Student: A proline, the last of three in a row, marks a loop at this site on a bacterial hydroxyacid dehydrogenase. What does a minibinder need to fit there?

The target sequence is MKILLLENIHEDAVDLLSKAGSVHLIENLDPESVKSQFVDSSAVITRGRGRINRDCLLAGARLKCLARCGAGTDNIDVATATQLGLPVVFSPDGTTFGVAEHAIMLMLAVGRRLNLLDREVRNGNWEIRNRIGSGLELTGKTLGIMGLGRIGRRIAHLGEAFGMNVIYWSKTSRDDRYQFSDLETLFRRSDVLSISLSLNDETRGIADARLISLMKPTAILINTARGEMVDEGALCRALMEKRLAGAGIDVMSAEPPPRDHPLFNLDNVVITPHVAVLTDVTYRKMCVDTVEQVVNILQGRTPDIHHIRNPEVVSK

The starting binder is MTELEKAEELIEKLSEAIEKGADSKKIFKLKIDVYEQYAKVVHGGDVDDFDDLYERVSEVIERGE

The predicted pose of the binder on its target:
Amino acid sequence: MKILLLENIHEDAVDLLSKAGSVHLIENLDPESVKSQFVDSSAVITRGRGRINRDCLLAGARLKCLARCGAGTDNIDVATATQLGLPVVFSPDGTTFGVAEHAIMLMLAVGRRLNLLDREVRNGNWEIRNRIGSGLELTGKTLGIMGLGRIGRRIAHLGEAFGMNVIYWSKTSRDDRYQFSDLETLFRRSDVLSISLSLNDETRGIADARLISLMKPTAILINTARGEMVDEGALCRALMEKRLAGAGIDVMSAEPPPRDHPLFNLDNVVITPHVAVLTDVTYRKMCVDTVEQVVNILQGRTPDIHHIRNPEVVSK
Amino acid sequence: MTELEKAEELIEKLSEAIEKGADSKKIFKLKIDVYEQYAKVVHGGDVDDFDDLYERVSEVIERGE
């Protein structure tokens, strides 16, 4: 059986797959090349790179499953996979700790202006200490969480350990440990606003220009979810005009972003290249958890439906 | 107009604004417009040569400093 990888995954996951079939890493992501590689594949696995669209799925006459090593499946046409009876495997819990830690890292780095201070010292400017002013101290501040899933709850927990007051908005989730607020209140009151929503038609662009304009000029925005949730033009303008104190972002609306993107020239912005999950524990867990279910399916065993995005396609 | 054609129009509009010496606020707004339209093209998957588009977008944004 041929197992196609659209990108590298953790070596322990590759080792597991090798017990179920021949593992092949795709050479390029040209649409026709991708489609031609689906024809004889029994499984196709990604971490988010590439797009598994209707044409690819229809070409894959031998497919038994598709997989995303991660919590999101927005690069897979799940509706078409469901129509074809193809399970979509994912890792719903595997990303939580790595992403939550990354969100905390970004809020500290932005609040304490880590990237600027580190660069100035390396350029021989110790005297920046006399001009920098005071940074943001987290204790007593309001942490606004937009999306209270597993990641959002973990960030809330960590924020409380810093002595922050947590408020949140979620479309459907409620948690009595934290104070619910509407979106306008969330944006107005947050000293740090952290986005951990899932991307869909309702959340695309949800942090729009109006909501961003409500934020305190001393506030910072953290996005470890998806770039498409934020009006990036409005964000760029607010940051350039100092109407928002800073931002920490791991995601952008286009990845890779063009060179010299307007955000890159702002010293109140910290940007990482969609690597929140790339830690020793989280990276391994999300890949191995996903691949174990792929191996189950390829060997004719019943997968754990908790790891199936479209569980209705799995018969008992 | 296709999303790619919209991106090409915005690239040209930014290029013309740079050549005419438009003020920094206008240049900044046009850079964002180009980027946002580029993102729509990338998400739509309606591009024969993504590397070419990436280079053309990057080059015009770089010229605008």
């Amino acid at each position: 059986m041929k197992i196609l990888l659209l990108e590298n995954i953790h070596e322990d996951a590759v080792d597991l797959l090798s017990k179920a079939g021949s593992v092949h890493l795709i050479e390029n992501l040209d649409p026709e090349s991708v489609k031609s590689q689906f024809v004889d594949s029994s499984a196709v696995i990604t971490r988010g790179r590439g797009r598994i669209n209707r044409d690819c799925l229809l070409a894959g006459a031998r497919l038994k499953c598709l997989a995303r090593c991660g919590a999101g499946t927005d690069n897979i046409d799940v509706a078409t996979a469901t129509q074809l009876g193809l399970p979509v495997v994912f890792s719903p819990d595997g990303t939580t700790f790595g992403v939550a830690e990354h969100a905390i890292m970004l809020m500290l780095a932005v609040g304490r202006r880590l990237n600027l201070l580190d660069r100035e010292v390396r350029n021989g400017n110790w005297e920046i200490r006399n001009r920098i002013g005071s940074g943001l101290e987290l204790t007593g501040k309001t942490l606004g969480i937009m999306g209270l899933g597993r990641i959002g709850r973990r960030i809330a927990h960590l924020g409380e350990a810093f002595g922050m007051n947590v408020i949140y908005w979620s479309k459907t989730s409620r948690d009595d440990r934290y104070q619910f607020s509407d979106l306008e209140t969330l944006f107005r009151r947050s000293d740090v606003l952290s986005i951990s929503l899932s991307l869909n038609d309702e959340t695309r662009g949800i942090a729009d220009a109006r909501l961003i304009s409500l934020m305190k000029p001393t506030a910072i925005l953290i996005n470890t979810a998806r770039g498409e949730m934020v009006d990036e033009g409005a964000l760029c303008r607010a940051l350039m005009e100092k109407r928002l104190a800073g931002a920490g972002i791991d995601v952008m609306s286009a990845e890779p972003p063009p060179r010299d993107h307007p955000l890159f020239n702002l010293d109140n912005v910290v940007i990482t290249p969609h690597v929140a999950v790339l830690t020793d524990v989280t990276y391994r867990k999300m890949c191995v958890d996903t691949v174990e279910q792929v191996v189950n399916i390829l060997q004719g065993r019943t997968p754990d439906i908790h790891h199936i995005r479209n569980p209705e396609v799995v018969s008992k | 107009m296709t999303e790619l054609e919209k991106a090409e129009e915005l690239i040209e509009k930014l290029s013309e604004a740079i050549e005419k010496g438009a003020d920094s606020k206008k240049i900044f707004k046009l850079k964002i417009d180009v980027y946002e339209q580029y993102a729509k093209v990338v998400h739509g998957g309606d591009v024969d040569d993504f590397d070419d588009l990436y280079e053309r977008v990057s080059e015009v944004i770089e010229r605008g400093e």

Tutor: That proline is the target's Pro258. The binder's second and third helices meet its loop and a neighboring helical patch. The binder has 65 residues, so every residue numbered in the two hundreds belongs to the target. All structures and binding outcomes here are computed predictions, with nothing measured in an assay. Each design is compared with the parent, meaning the best design so far.

Student: Should Glu36Arg/Glu62Gln be considered a gain-of-binding variant?

Tutor: No, it is predicted to lose binding. In the parent, Glu36 on helix 2 hydrogen-bonds to the backbone of target Gly233, close to acidic Asp231, while Glu62 on helix 3 forms a salt bridge with Arg259. The variant has no reliable placement. Removing the charge that pairs with Arg259 may contribute, but the two swaps cannot be separated.

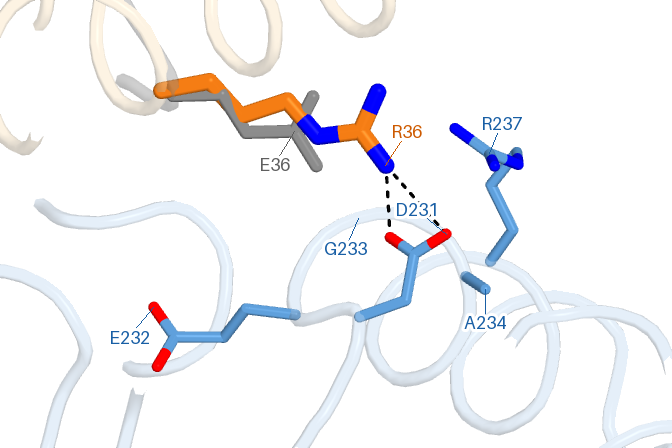
Binder Glu36Arg, old side chain gray and new orange, with target residues including Asp231 and Gly233 in blue. These views use one predicted model apiece and draw its polar contacts as dashes; the text counts only contacts that most of the models share.

Student: Is Phe28Tyr a gain-of-affinity substitution?

Tutor: No, predicted affinity is about the same, so the parent stays. Phe28, on helix 2, rests against the target's Cys236, Arg237, Met240 and Pro262. Tyrosine keeps only Met240. Elsewhere, binder Ile32 and Glu36 gain packing while Tyr35 loses some, so the changes may offset one another.

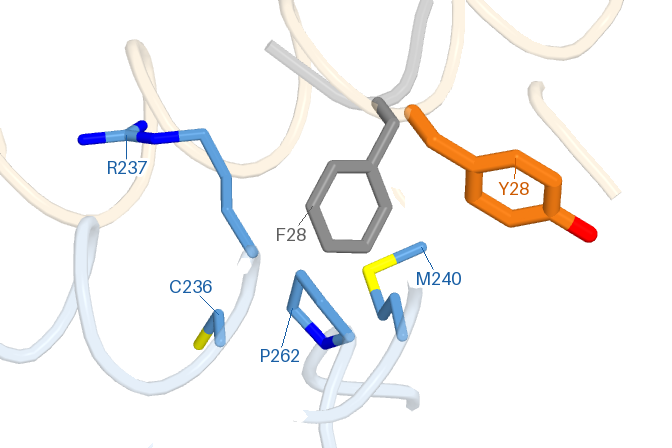
Binder Phe28Tyr beside target Cys236, Arg237, Met240 and Pro262.

Student: Does Phe28Ile make this a better binder?

Tutor: No, a worse one by prediction. Its position on the target is too uncertain to read new contacts. Isoleucine is hydrophobic but shorter and branched near the backbone, which suggests that greasiness alone does not replace the ring on this patch.

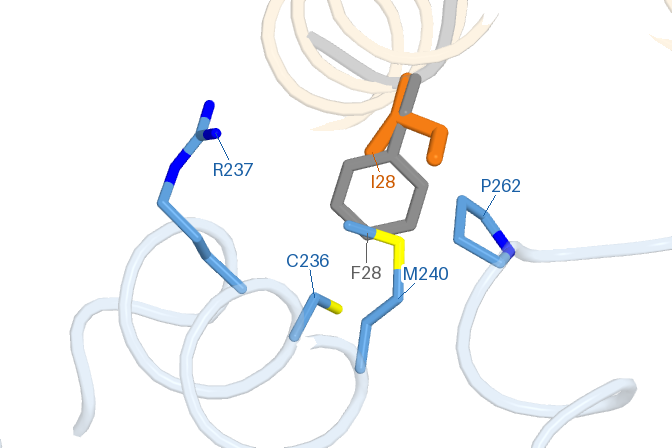
Binder Phe28Ile laid onto the parent's pose, near target Cys236, Arg237, Met240 and Pro262.

Student: Does Phe28Lys weaken the interaction with the target?

Tutor: Yes, it weakens the modelled interaction, and no dependable bound arrangement emerges. A flexible, positively charged side chain is probably a poor match for the largely nonpolar surface under the ring, especially beside the target's positive Arg237.

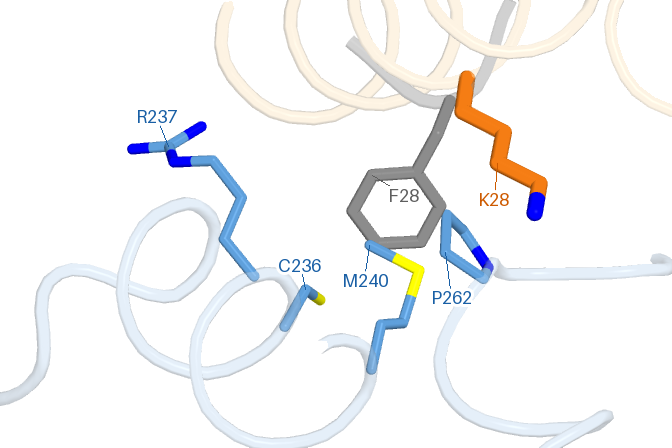
Binder Phe28Lys with target Cys236, Arg237, Met240 and Pro262.

Student: If Ile61Leu were made, would binding suffer?

Tutor: No, binding is actually expected to improve, and this design becomes the parent. On helix 3, leucine touches target Pro258 and Asp260, just as isoleucine does. Around it, binder Lys31 gains a salt bridge to Asp260, Glu36 packs against Gly233, and Tyr54 against Pro257. Some packing on Ser253 goes, as does the hydrogen bond from binder His43 to Glu228. Moving the side chain's branch outward may let the helices settle better against the loop.

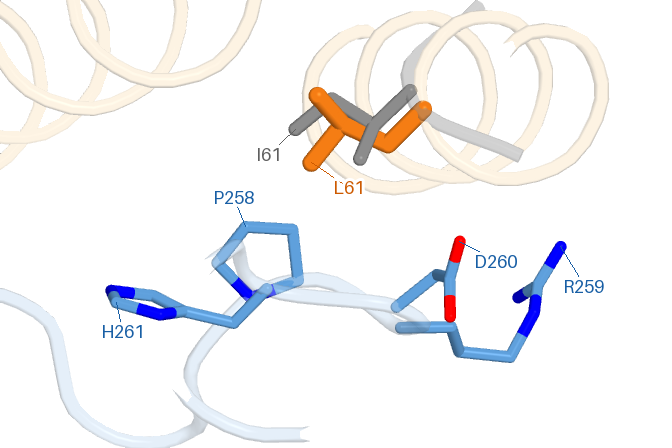
Binder Ile61Leu against the target loop from Pro258 to His261.

Student: With Leu61 in place, how does Phe28Met look for binding?

Tutor: Poor; predicted binding deteriorates. Methionine still reaches target Met240 and Pro262 but loses Cys236. Binder Tyr35 also loses its hydrogen bond to the Ser253 backbone, and Glu65 comes near the like-charged Asp260. A flexible chain may cover this patch less well than a flat ring.

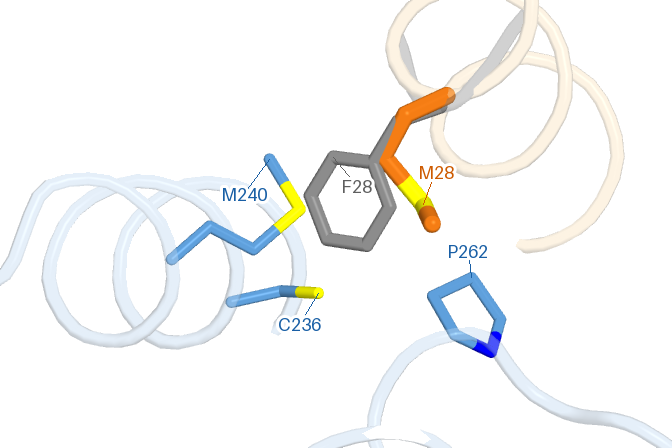
Binder Phe28Met near target Cys236, Met240 and Pro262.

Student: Should Ile32Leu count as a gain-of-binding variant?

Tutor: No, it loses binding in the prediction. Either side chain at this helix 2 position lies against target Gly233, Cys236, Arg237 and Pro262. The only new feature is binder Glu65 approaching Asp260, so the contacts explain little.

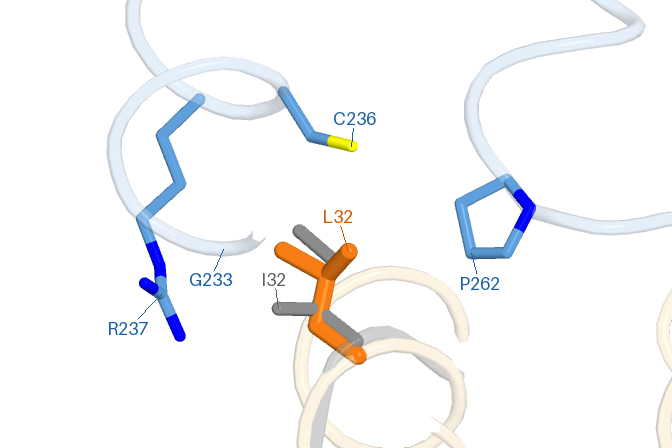
Binder Ile32Leu facing target Gly233, Cys236, Arg237 and Pro262.

Student: Is Lys31Ala/Glu36Ala a gain-of-affinity pair?

Tutor: No, it sharply reduces predicted affinity. Alanines at these helix 2 positions can make neither Lys31's salt bridge to target Asp260 nor Glu36's side-chain hydrogen bond to the Gly233 backbone. The design cannot be placed with confidence, and neither swap can take the blame alone.

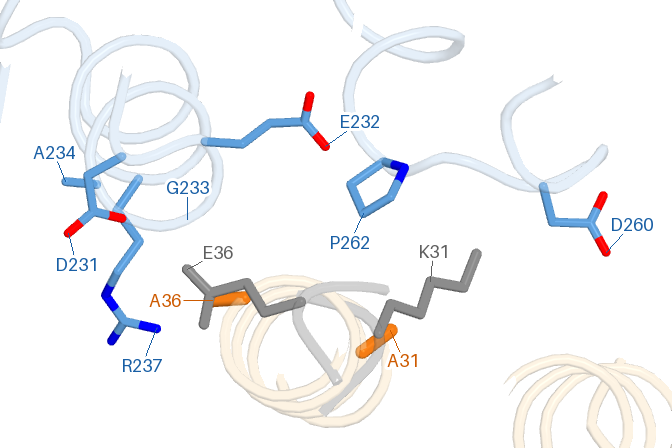
Binder Lys31Ala/Glu36Ala with target residues including Asp231, Gly233 and Asp260.

Student: Does Glu62Lys make for a better binder?

Tutor: No, it is predicted to make a worse one. Glu62 lies along target Arg259 and pairs with its charge, whereas lysine touches Asp260 instead. Binder Lys31 also loses its bridge to Asp260, although Tyr54 picks up contact with Arg259. The likely lesson is that this arginine prefers an acidic partner at position 62.

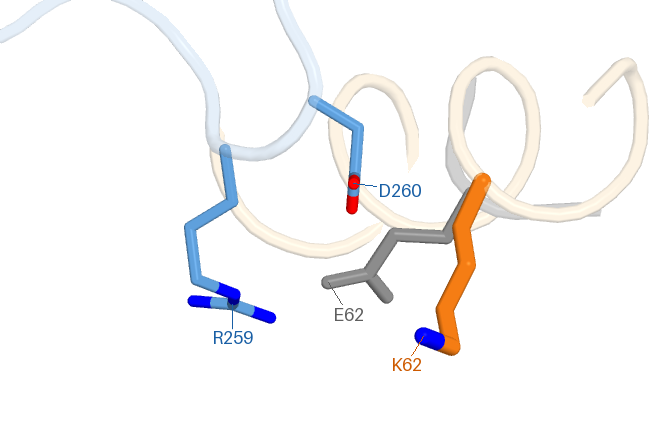
Binder Glu62Lys beside target Arg259 and Asp260.

Student: Does Phe28Leu weaken the interaction?

Tutor: Yes, the computed interaction weakens greatly. The parent's ring covers target Cys236, Met240 and Pro262, while the leucine design has no trustworthy pose to compare. Since tyrosine is tolerated and isoleucine, lysine, methionine and leucine are not, position 28 appears to need an aromatic ring. Why leucine costs so much is unclear.

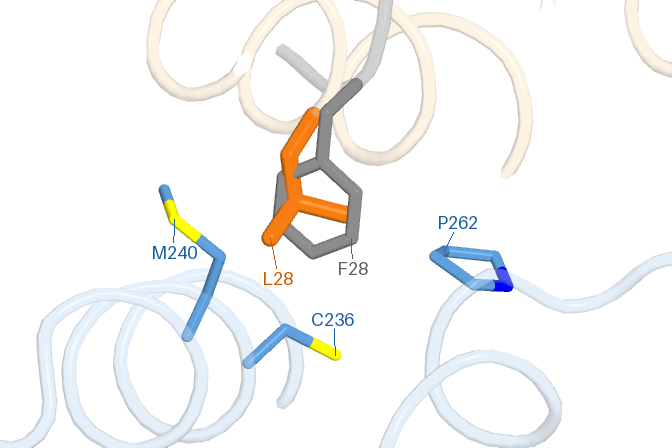
Binder Phe28Leu with target Cys236, Met240 and Pro262.

Student: If Lys29Glu were made, would binding to the target suffer?

Tutor: No, predicted binding would improve. Lys29, on helix 2, has no lasting contact with the target. Glutamate leans against Arg237 and forms a salt bridge with it, which plausibly outweighs sitting near acidic Glu241 and losing binder Glu36's packing on Gly233. The parent now carries Glu29 and Leu61.

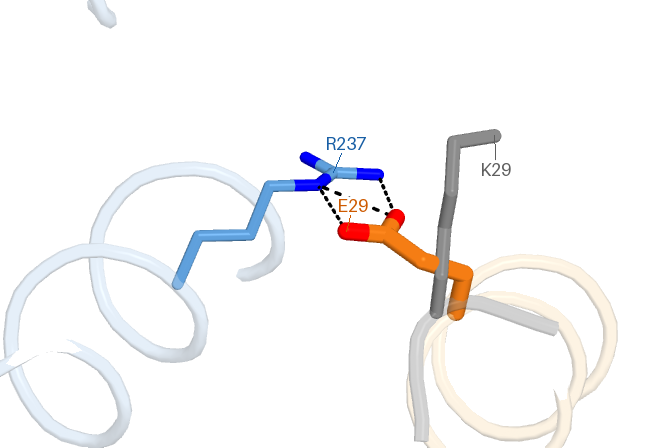
Binder Lys29Glu next to target Arg237.

Student: How does Ser58Val look for binding?

Tutor: Very poor; modelled binding deteriorates steeply. Ser58, on helix 3, sits against target Arg259 and hydrogen-bonds to its backbone. Valine has no hydroxyl for that bond, and its extra bulk may crowd the loop. That remains an inference, because the variant's placement is unresolved.

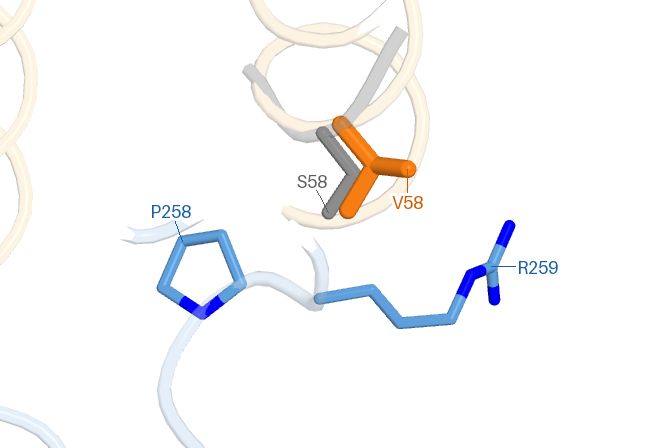
Binder Ser58Val beside target Pro258 and Arg259.

Student: On the parent carrying Glu29, should Ile32Leu be considered a gain-of-binding variant?

Tutor: No, it is again predicted to lose binding. Contacts with target Gly233, Cys236, Arg237 and Pro262 all persist, so they do not account for the loss. The same result in two backgrounds suggests that isoleucine's shape suits this spot, the reverse of the preference at binder position 61.

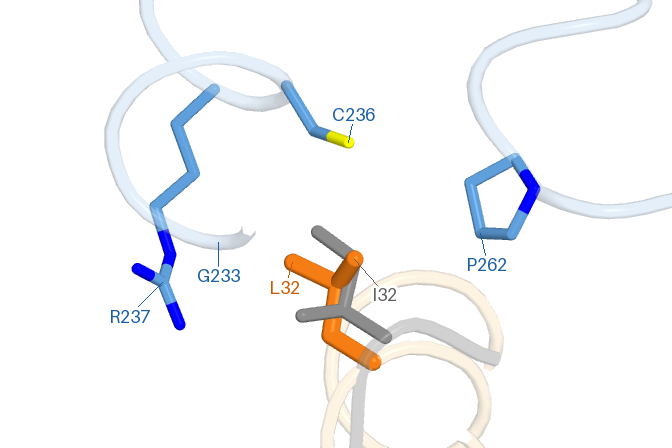
Binder Ile32Leu among target Gly233, Cys236, Arg237 and Pro262.

Student: Is Tyr35Val/Glu65Arg a gain-of-affinity combination?

Tutor: Yes, predicted affinity improves, and both swaps join the parent. Tyr35, on helix 2, hydrogen-bonds to target Glu232 and the backbone of Ser253 and Ala254, with packing that extends to Pro258 and His261. Valine gives up those bonds and touches just His261 and Pro262. Binder Ile32 loses Pro262, and Tyr54 loses Pro257. At the binder's tail, Arg65 turns a like-charge approach to Asp260 into packing and a salt bridge. That is an appealing explanation, but neither swap appears alone, so valine could be helping or merely being carried along.

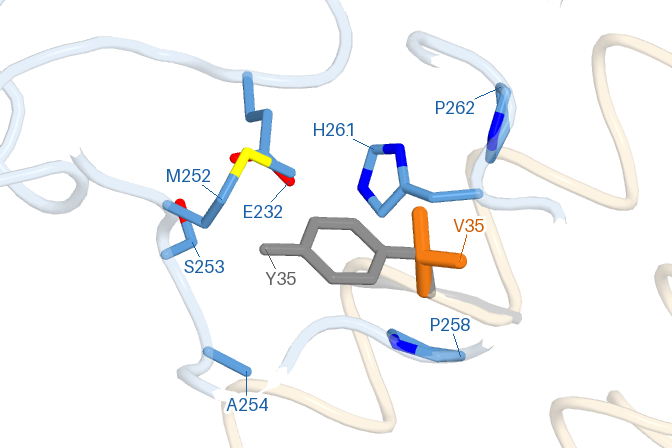
Binder Tyr35Val with target residues including Glu232, Ala254, His261 and Pro262.

Student: Does Glu36Asp make this binder better?

Tutor: No, it is essentially no different in the prediction, and the parent keeps Glu36. The shorter acid loses the hydrogen bond to the target's Gly233 backbone and lies near Glu232 instead of Asp231. That bond therefore seems dispensable, at least in this background.

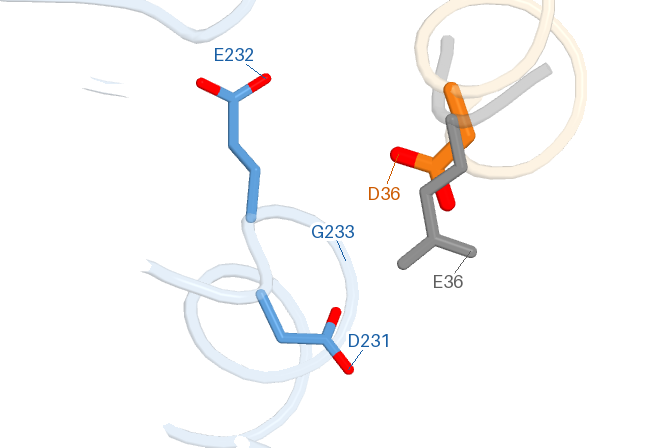
Binder Glu36Asp near target Asp231, Glu232 and Gly233.

Student: Does Leu61Tyr weaken the interaction between binder and target?

Tutor: Yes, it is expected to weaken it. Tyrosine keeps target Pro258 and Asp260 and adds His261 and Pro262. Binder Lys31 gains a bridge to Asp260, and Tyr38 a hydrogen bond to the Pro256 backbone. However, Val35 shifts from Pro262 to Pro258, and Glu62 leaves Asp260. The large ring may displace its neighbors, and more contacts need not mean a better fit.

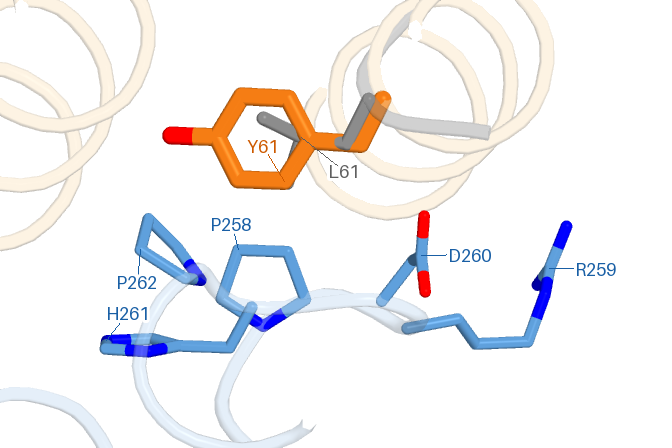
Binder Leu61Tyr along target residues Pro258 through Pro262.

Student: If Tyr54Glu/Glu62Gln were made, would binding suffer?

Tutor: Yes, predicted binding would suffer badly. Tyr54, on helix 3, spans target Pro256 and Pro258. Glutamate keeps Pro258 and gains a salt bridge to Arg259, but loses Pro256. Gln62 lets go of Arg259 and retains only Asp260. Aromatic rings pack well on prolines, so the new bridge probably cannot repay losing both the ring and the old bridge, though each swap's share is unknown.

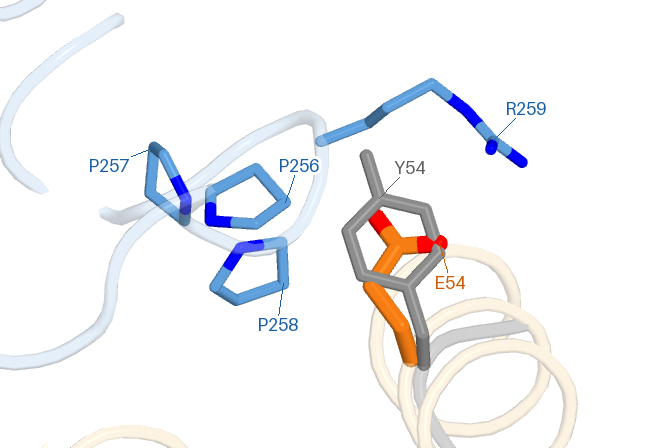
Binder Tyr54Glu beside target Pro256, Pro257, Pro258 and Arg259.

Student: Which design ranks best overall?

Tutor: The one carrying Lys29Glu/Tyr35Val/Ile61Leu/Glu65Arg. It is predicted to bind far better than the start, with a confidently modelled interface.

Its sequence is MTELEKAEELIEKLSEAIEKGADSKKIFELKIDVVEQYAKVVHGGDVDDFDDLYERVSEVLERGR

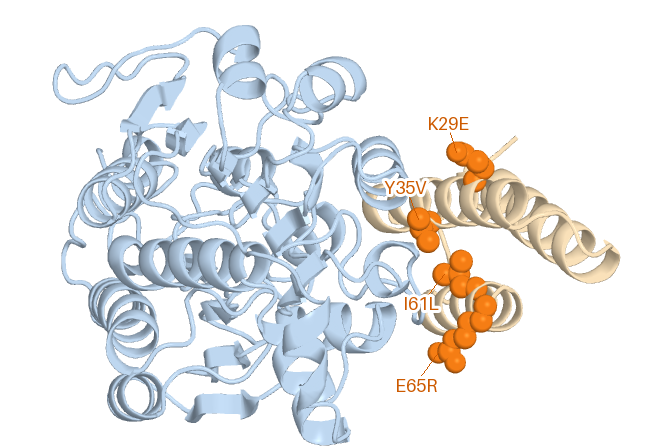
The whole final complex, target pale blue and binder pale orange, with side chains that differ from the start as orange spheres.

Student: So what does this target want from a binder?

Tutor: On the target's helical patch around Cys236 and Met240, the predictions favor an aromatic ring at binder position 28 and isoleucine at 32. Along the proline loop, they favor a design with Tyr54 over the prolines, a small hydrogen-bonding serine at 58 against the Arg259 backbone, and leucine at 61.

Around that packing they favor matched charges: binder Glu29 for target Arg237, and Glu62 for Arg259, which also pairs with the unvaried Glu55. Arg65 opposite Asp260 fits the pattern, though its support comes only together with Val35. Position 36 accepts either acid.

They disfavor the nonaromatic replacements tried at 28, leucine at 32, valine at 58, tyrosine at 61 and lysine at 62. They also count against trimming Lys31 and Glu36 to alanine together, and against combining Gln62 with either Arg36 or Glu54.